Designing a minibinder against a PTS EIIB domain

This site on the PTS EIIB type-2 domain-containing protein from Anaerostipes posed a mixed chemical problem. A glycine-rich loop offered mostly backbone, a neighbouring patch offered aliphatic side chains, and lysine and arginine lay around them. A binder had to accommodate polar, greasy and charged surfaces together.

Target sequence: MENKTILVLCGAGFATSTVGAKMCEDVCKELGIKGNVQKRPATQGKTAIKQLEPDAILLMAKITLDFGDIPVVNGIPLITGRGKDEVRKNLKEVLSK

Starting minibinder, 94 residues: SALSLEEVLDLIEGLQKRFLDEQHEYMKIGSKDAMRKAGQIDDLQGKGIKLFDKVEKDPSLSDSQIRRMAYSYLETVPVDEEFRKIWNEVADRI

Predicted complex (target, then binder):
Amino acid sequence: MENKTILVLCGAGFATSTVGAKMCEDVCKELGIKGNVQKRPATQGKTAIKQLEPDAILLMAKITLDFGDIPVVNGIPLITGRGKDEVRKNLKEVLSK
Amino acid sequence: SALSLEEVLDLIEGLQKRFLDEQHEYMKIGSKDAMRKAGQIDDLQGKGIKLFDKVEKDPSLSDSQIRRMAYSYLETVPVDEEFRKIWNEVADRI
Repeated sequence: MENKTILVLCGAGFATSTVGAKMCEDVCKELGIKGNVQKRPATQGKTAIKQLEPDAILLMAKITLDFGDIPVVNGIPLITGRGKDEVRKNLKEVLSK
Repeated sequence: SALSLEEVLDLIEGLQKRFLDEQHEYMKIGSKDAMRKAGQIDDLQGKGIKLFDKVEKDPSLSDSQIRRMAYSYLETVPVDEEFRKIWNEVADRI
């Protein structure tokens, strides 16, 4: 049983990151992974990356940060309403390694 | 009415895309007022995601019900000059 830490970044609020976090939790359950899903605003992103050392990052806003080698999943298709399946697929790929 | 169901949903998708661009610009400014507006955008986007999720997952919704939900979402867009301008730009493309 594998533990994964997922960092969900949003712009300035928590509404979209809560939606993104729910999807991350659902994907983890589907894959049989024990997911530690953490929500942070972009302004705390650099600190959160250092503190959490996440296995993956889900972006729920347009965010400019240095993510290093951490896999990043673009959550924008989820926000625009017609790309939910694409985001879910990409999360599964990243979290399955 | 002036817009078909598909046109109303296209308007909402267009607003979500423009709101992402505006949020990005507000976050670059970073002032207290800019970050407040970025937060307002986040709230609107959360509601938009929930709307599309309901439309996708509830096959019992009629077109008129979906249309009514879509117009209800549009009514939550703030009336201040900045958000109204974005709304008008997107609406003109539909």

All structures, and the effects of all edits, were inferred from a model's predictions rather than measured.

The starting binder engaged the target with two helices. On helix 1, Asp10 and Glu13 formed salt bridges with target Arg82, Asp21 paired with target Lys62, and Gln16 hydrogen-bonded to the backbone of target Ile79. On helix 2, Asp42 hydrogen-bonded to the target backbone from Phe14 to Thr16, Ile49 lay on the aliphatic patch, and Asp53 and Glu56 paired with target Lys84. Each new design was made from, and compared with, the best so far, called the working design.

The first edit, Ala38→Gln in helix 2, lowered predicted affinity sharply. Both side chains only grazed target Ala12, but the binder shifted, and its Asp42 lost packing and a hydrogen bond with target Thr16. The longer side chain may have lacked room beside the loop.

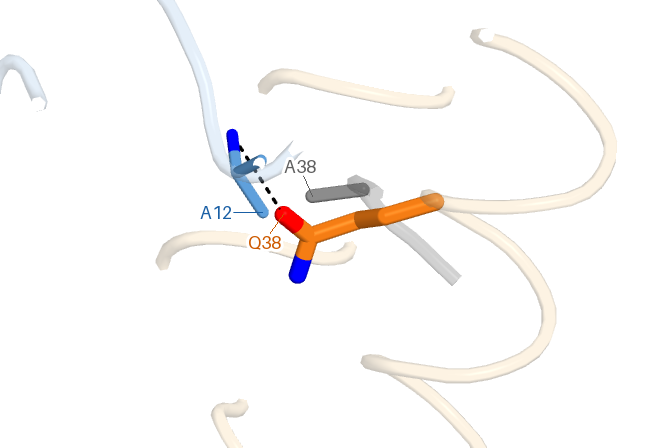
Ala38→Gln beside target Ala12, with the old side chain gray, the new one orange and the target blue. Dashes in these pictures mark polar contacts in a single prediction; the discussion ignores those that don't recur across predictions.

Glu6→Gln, Leu20→Phe and Met27→Phe in helix 1, with Gly39→Met in helix 2, gave a design far less likely to bind, by the model. Gln6 brushed target Arg82, Phe20 added contact with target Ala61, and residue 27 moved from target Gly11 to Thr43. Met39 pressed against target Ala12 and Gly13, where glycine had made little contact. Added bulk was a plausible cause, though this design could not single out an edit.

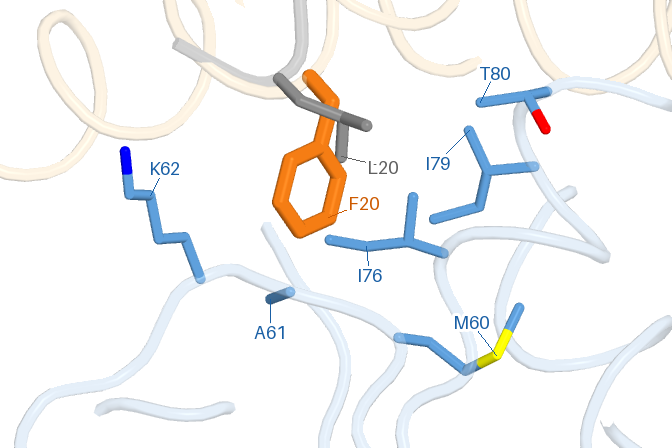
Leu20→Phe among target Ala61, Lys62, Ile76 and Ile79.

With Lys50→Glu in helix 2, predicted affinity held about level. Neither residue made lasting contact with the target, which probably explained why reversing the charge mattered so little. The starting sequence remained the working design.

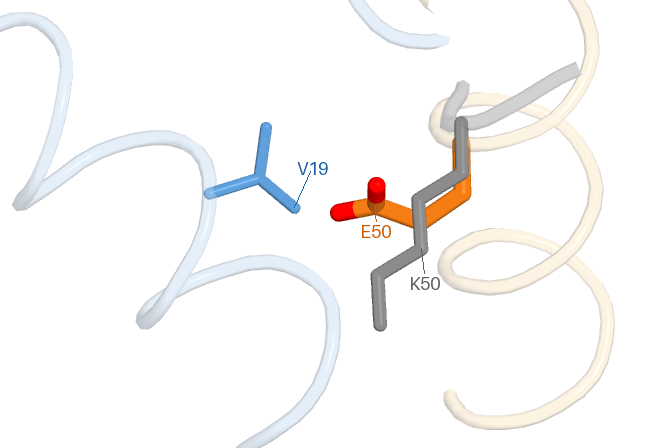
Lys50→Glu, shown with target Val19.

The next design combined His24→Tyr, Asp43→Glu, Leu74→Gly and Ile86→Thr, in helices 1 to 4 respectively, and predicted affinity rose. Tyr24 still rested on target Lys62, but hydrogen-bonded to target Thr64 instead of the Lys62 backbone. Residue 43 still only skimmed target Ala15, and residues 74 and 86 lay outside the interface. Elsewhere, binder Gln16 gained contact with target Thr80, while Leu20 left target Ile79 and Glu56 lost its salt bridge. No single edit could take the credit, and all four entered the working design.

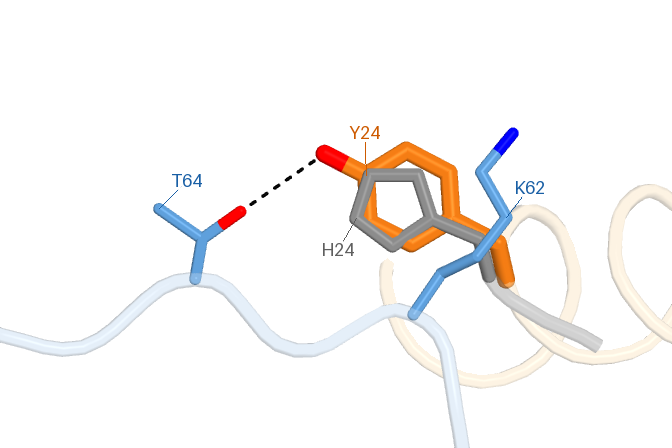
His24→Tyr beside target Lys62 and Thr64.

Leu9→Lys in helix 1 made binding more likely, by the model. Leucine had hardly reached target Arg82, and lysine now put a positive charge near it, which would ordinarily be unfavorable. The salt bridge from binder Glu56 to target Lys84 returned and may have helped, but the local contacts did not explain the gain. Lys9 was carried forward.

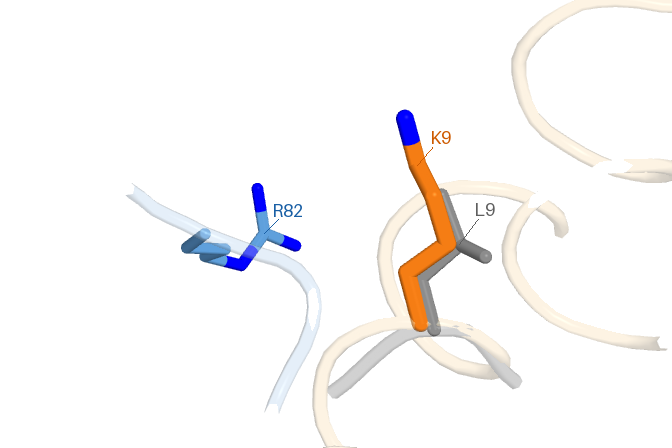
Leu9→Lys near target Arg82.

When Glu6→Asp and Gly14→Lys in helix 1 accompanied Gln45→Leu and Phe52→Trp in helix 2, predicted affinity fell. In the working design, Glu6 formed a salt bridge with target Arg82, which the shorter aspartate lost. Phe52 had lain against target Gly81 and Arg82, whereas tryptophan only grazed target Thr80. Leu45 kept the contacts with target Thr16 and Ile79, and Lys14 found no steady partner. Binder Glu13 and Gln16 also lost some packing, so loosening around target Arg82 was a possible cause.

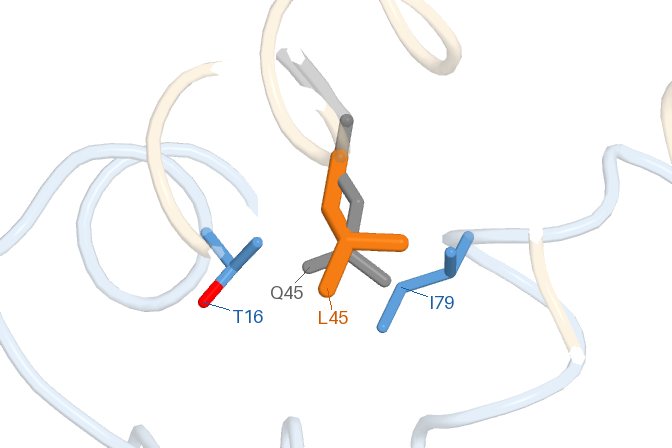
Gln45→Leu beside target Thr16 and Ile79.

Lys17→Arg in helix 1, together with Met35→Val, Ala38→Val and Ile49→Leu in helix 2, brought a steep fall in predicted affinity. Arg17 stayed on target Thr80, and Leu49 on target Val19 and Ile79. Residue 35 remained marginal, while Val38 now pressed on target Gly11 and Ala12. Binder Gln16 lost its hydrogen bond to the target backbone, and Glu13 its packing on target Arg82. Crowding at position 38 was again plausible, but could not be separated from the other edits.

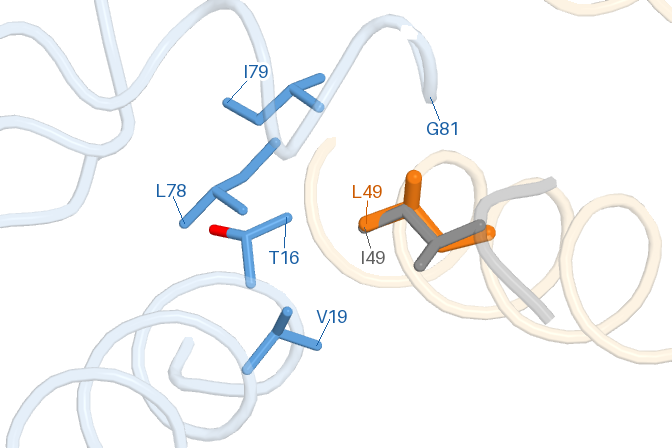
Ile49→Leu among target Thr16, Val19, Leu78 and Ile79.

Lys17→Ile left the design about as likely to bind, by the model. Lysine had rested against target Thr80, which the shorter, branched isoleucine scarcely reached. That contact apparently contributed little, and the edit was not kept.

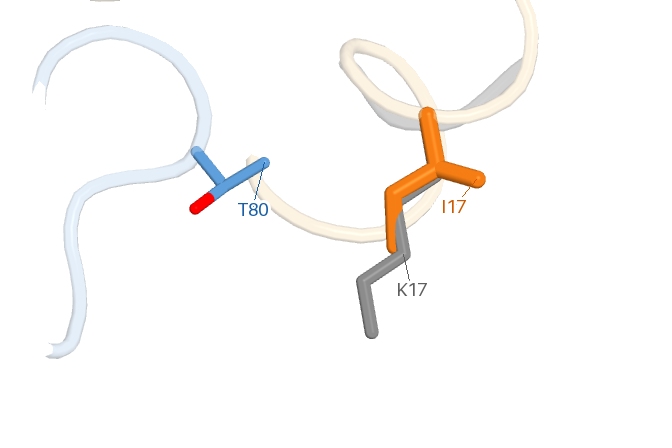
Lys17→Ile near target Thr80.

After Met27→Thr, predicted affinity was essentially unchanged. Threonine still met target Gly11, and binder Gln23 joined it there, perhaps making up for the smaller side chain. The working design retained methionine.

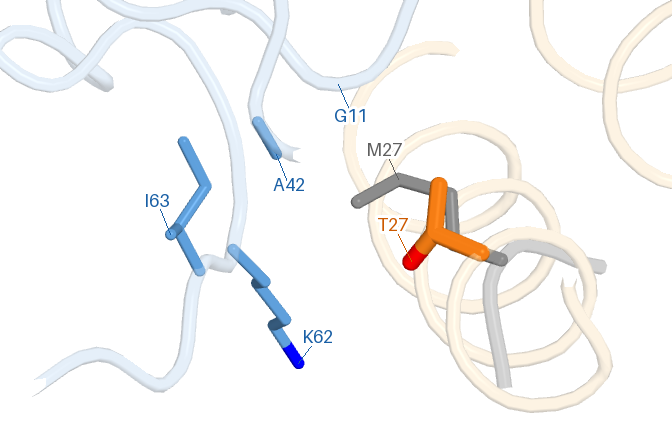
Met27→Thr with target Gly11, Ala42, Lys62 and Ile63.

Tyr24→Val had little effect on predicted affinity. Valine preserved the packing against target Lys62 but had no hydroxyl to offer target Thr64. The hydrogen bond therefore seemed dispensable, a caution against crediting it for the earlier gain. Tyr24 stayed.

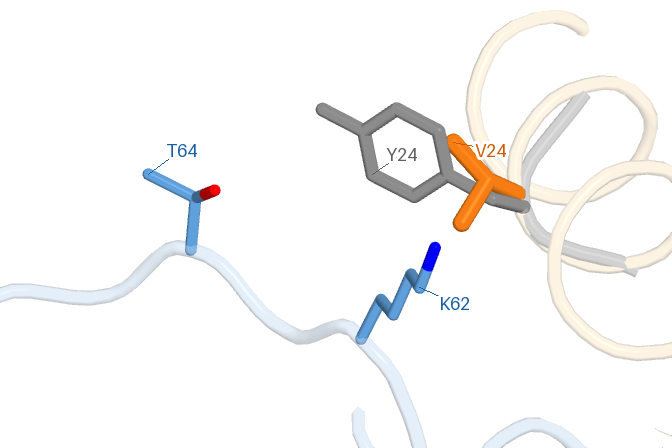
Tyr24→Val beside target Lys62 and Thr64.

Glu13→Asp in helix 1 made the design much less likely to bind, by the model. Glutamate had both lain against target Arg82 and formed a salt bridge with it, while aspartate only brushed target Thr80 and Arg82. The charge was the same but the chain was one methylene shorter, suggesting that reach was essential here.

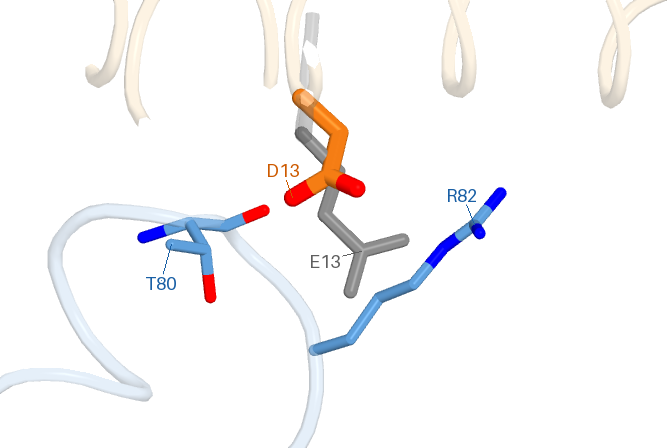
Glu13→Asp near target Thr80 and Arg82.

With Leu20→Thr, binding was about as likely as before, by the model. Leucine had contacted target Ile76, and threonine settled against target Lys62 instead. A smaller, more polar residue thus appeared tolerable, although it was not adopted.

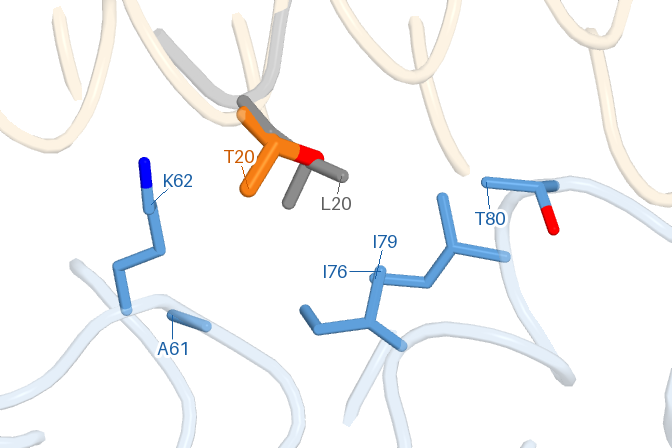
Leu20→Thr among target Ala61, Lys62, Ile76 and Ile79.

Leu20→Phe, this time alone, caused a large drop in predicted affinity. The ring kept the contact with target Ile76 and added target Ala61 and Lys62, so touching more of the target was no guarantee of a better fit. Since leucine and threonine both served, the space probably could not comfortably hold a bulky, rigid ring. This edit could also have accounted for the fall in the earlier design containing it.

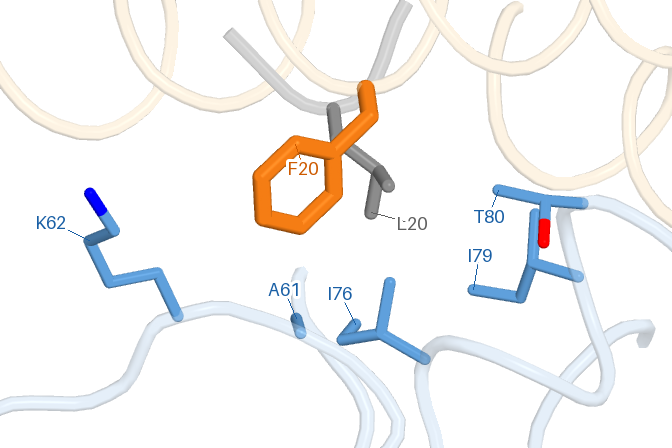
Leu20→Phe with target Ala61, Lys62, Ile76 and Ile79.

A design carrying Tyr24→Arg, Met27→Phe, Asp42→Ala and Gln45→Asn was far less likely to bind, by the model. It could not be placed reliably on the target, so its new contacts were unknown. The old residues had met target Lys62, Thr64, Ile79 and the glycine-rich loop. Alanine removed the carboxylate that had bonded to target Phe14, Ala15 and Thr16 at the start of a helix, where free backbone NH groups suit an anion. That loss was a reasonable suspect, but so was placing arginine near target Lys62, and neither was tested alone.

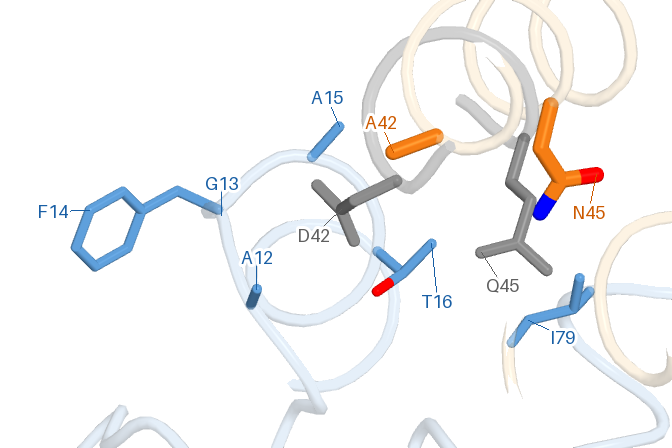
Asp42→Ala and Gln45→Asn, laid onto the earlier design's pose, with target Ala12 to Thr16 and Ile79.

Glu75→Asp in helix 3 raised predicted affinity. Neither side chain made steady contact with the target, so the contacts offered no explanation. Asp75 joined the working design.

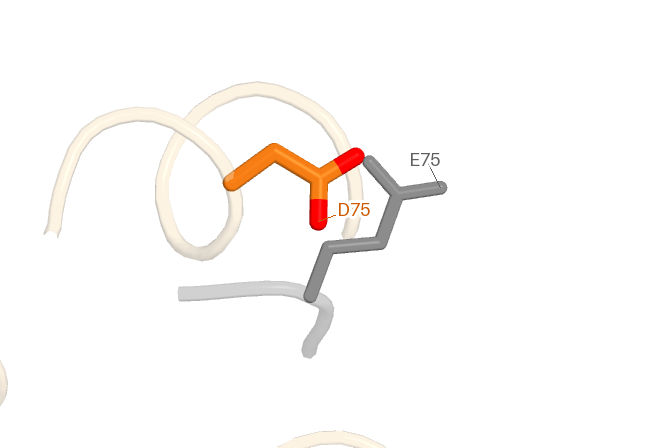
Glu75→Asp, with the old binder laid onto the new pose and no target residue close enough to draw.

With Phe52→Val in helix 2, predicted affinity fell steeply. The ring had covered target Gly81, whereas valine made no lasting contact, and binder Asp53 lost its salt bridge to target Lys84. Glycine leaves backbone exposed for a flat ring to lie on, and valine was probably too short to reach it. Tryptophan had also lost this contact, albeit among other edits, so fit seemed to matter more than size alone.

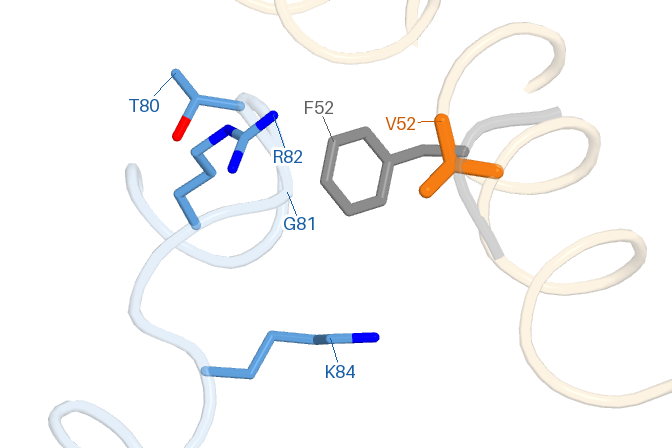
Phe52→Val with target Thr80, Gly81, Arg82 and Lys84.

The best design overall carried Leu9→Lys, His24→Tyr, Asp43→Glu, Leu74→Gly, Glu75→Asp and Ile86→Thr. Its interface was confidently modelled, and its predicted affinity was far above that of the start.

Final sequence: SALSLEEVKDLIEGLQKRFLDEQYEYMKIGSKDAMRKAGQIDELQGKGIKLFDKVEKDPSLSDSQIRRMAYSYGDTVPVDEEFRKTWNEVADRI

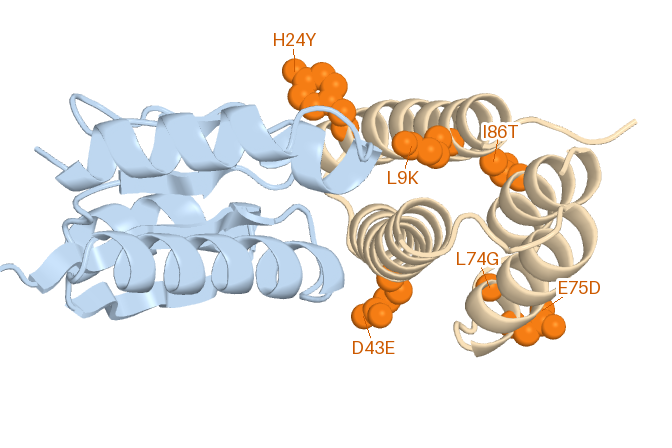
The whole final complex, with the target pale blue, the binder pale orange and side chains that differ from the start as orange spheres.

The predictions favored a binder that met the target's positive charges with acids: Glu6, Asp10 and Glu13 at target Arg82, Asp21 at target Lys62, and Asp53 and Glu56 at target Lys84. They also favored designs that kept Asp42 and Gln16 hydrogen-bonded to target backbone and Ile49 on the aliphatic patch, although these three were never edited alone. The clearest preferences were for glutamate's reach at binder position 13, a phenyl ring at 52, a small residue at 38 and a modest one at 20, while positions 17, 24 and 27 tolerated smaller side chains. By the model, the changes to avoid were shortening the residues that reached target Gly81 and Arg82, and adding bulk beside the glycine-rich loop or between target Lys62 and Ile76.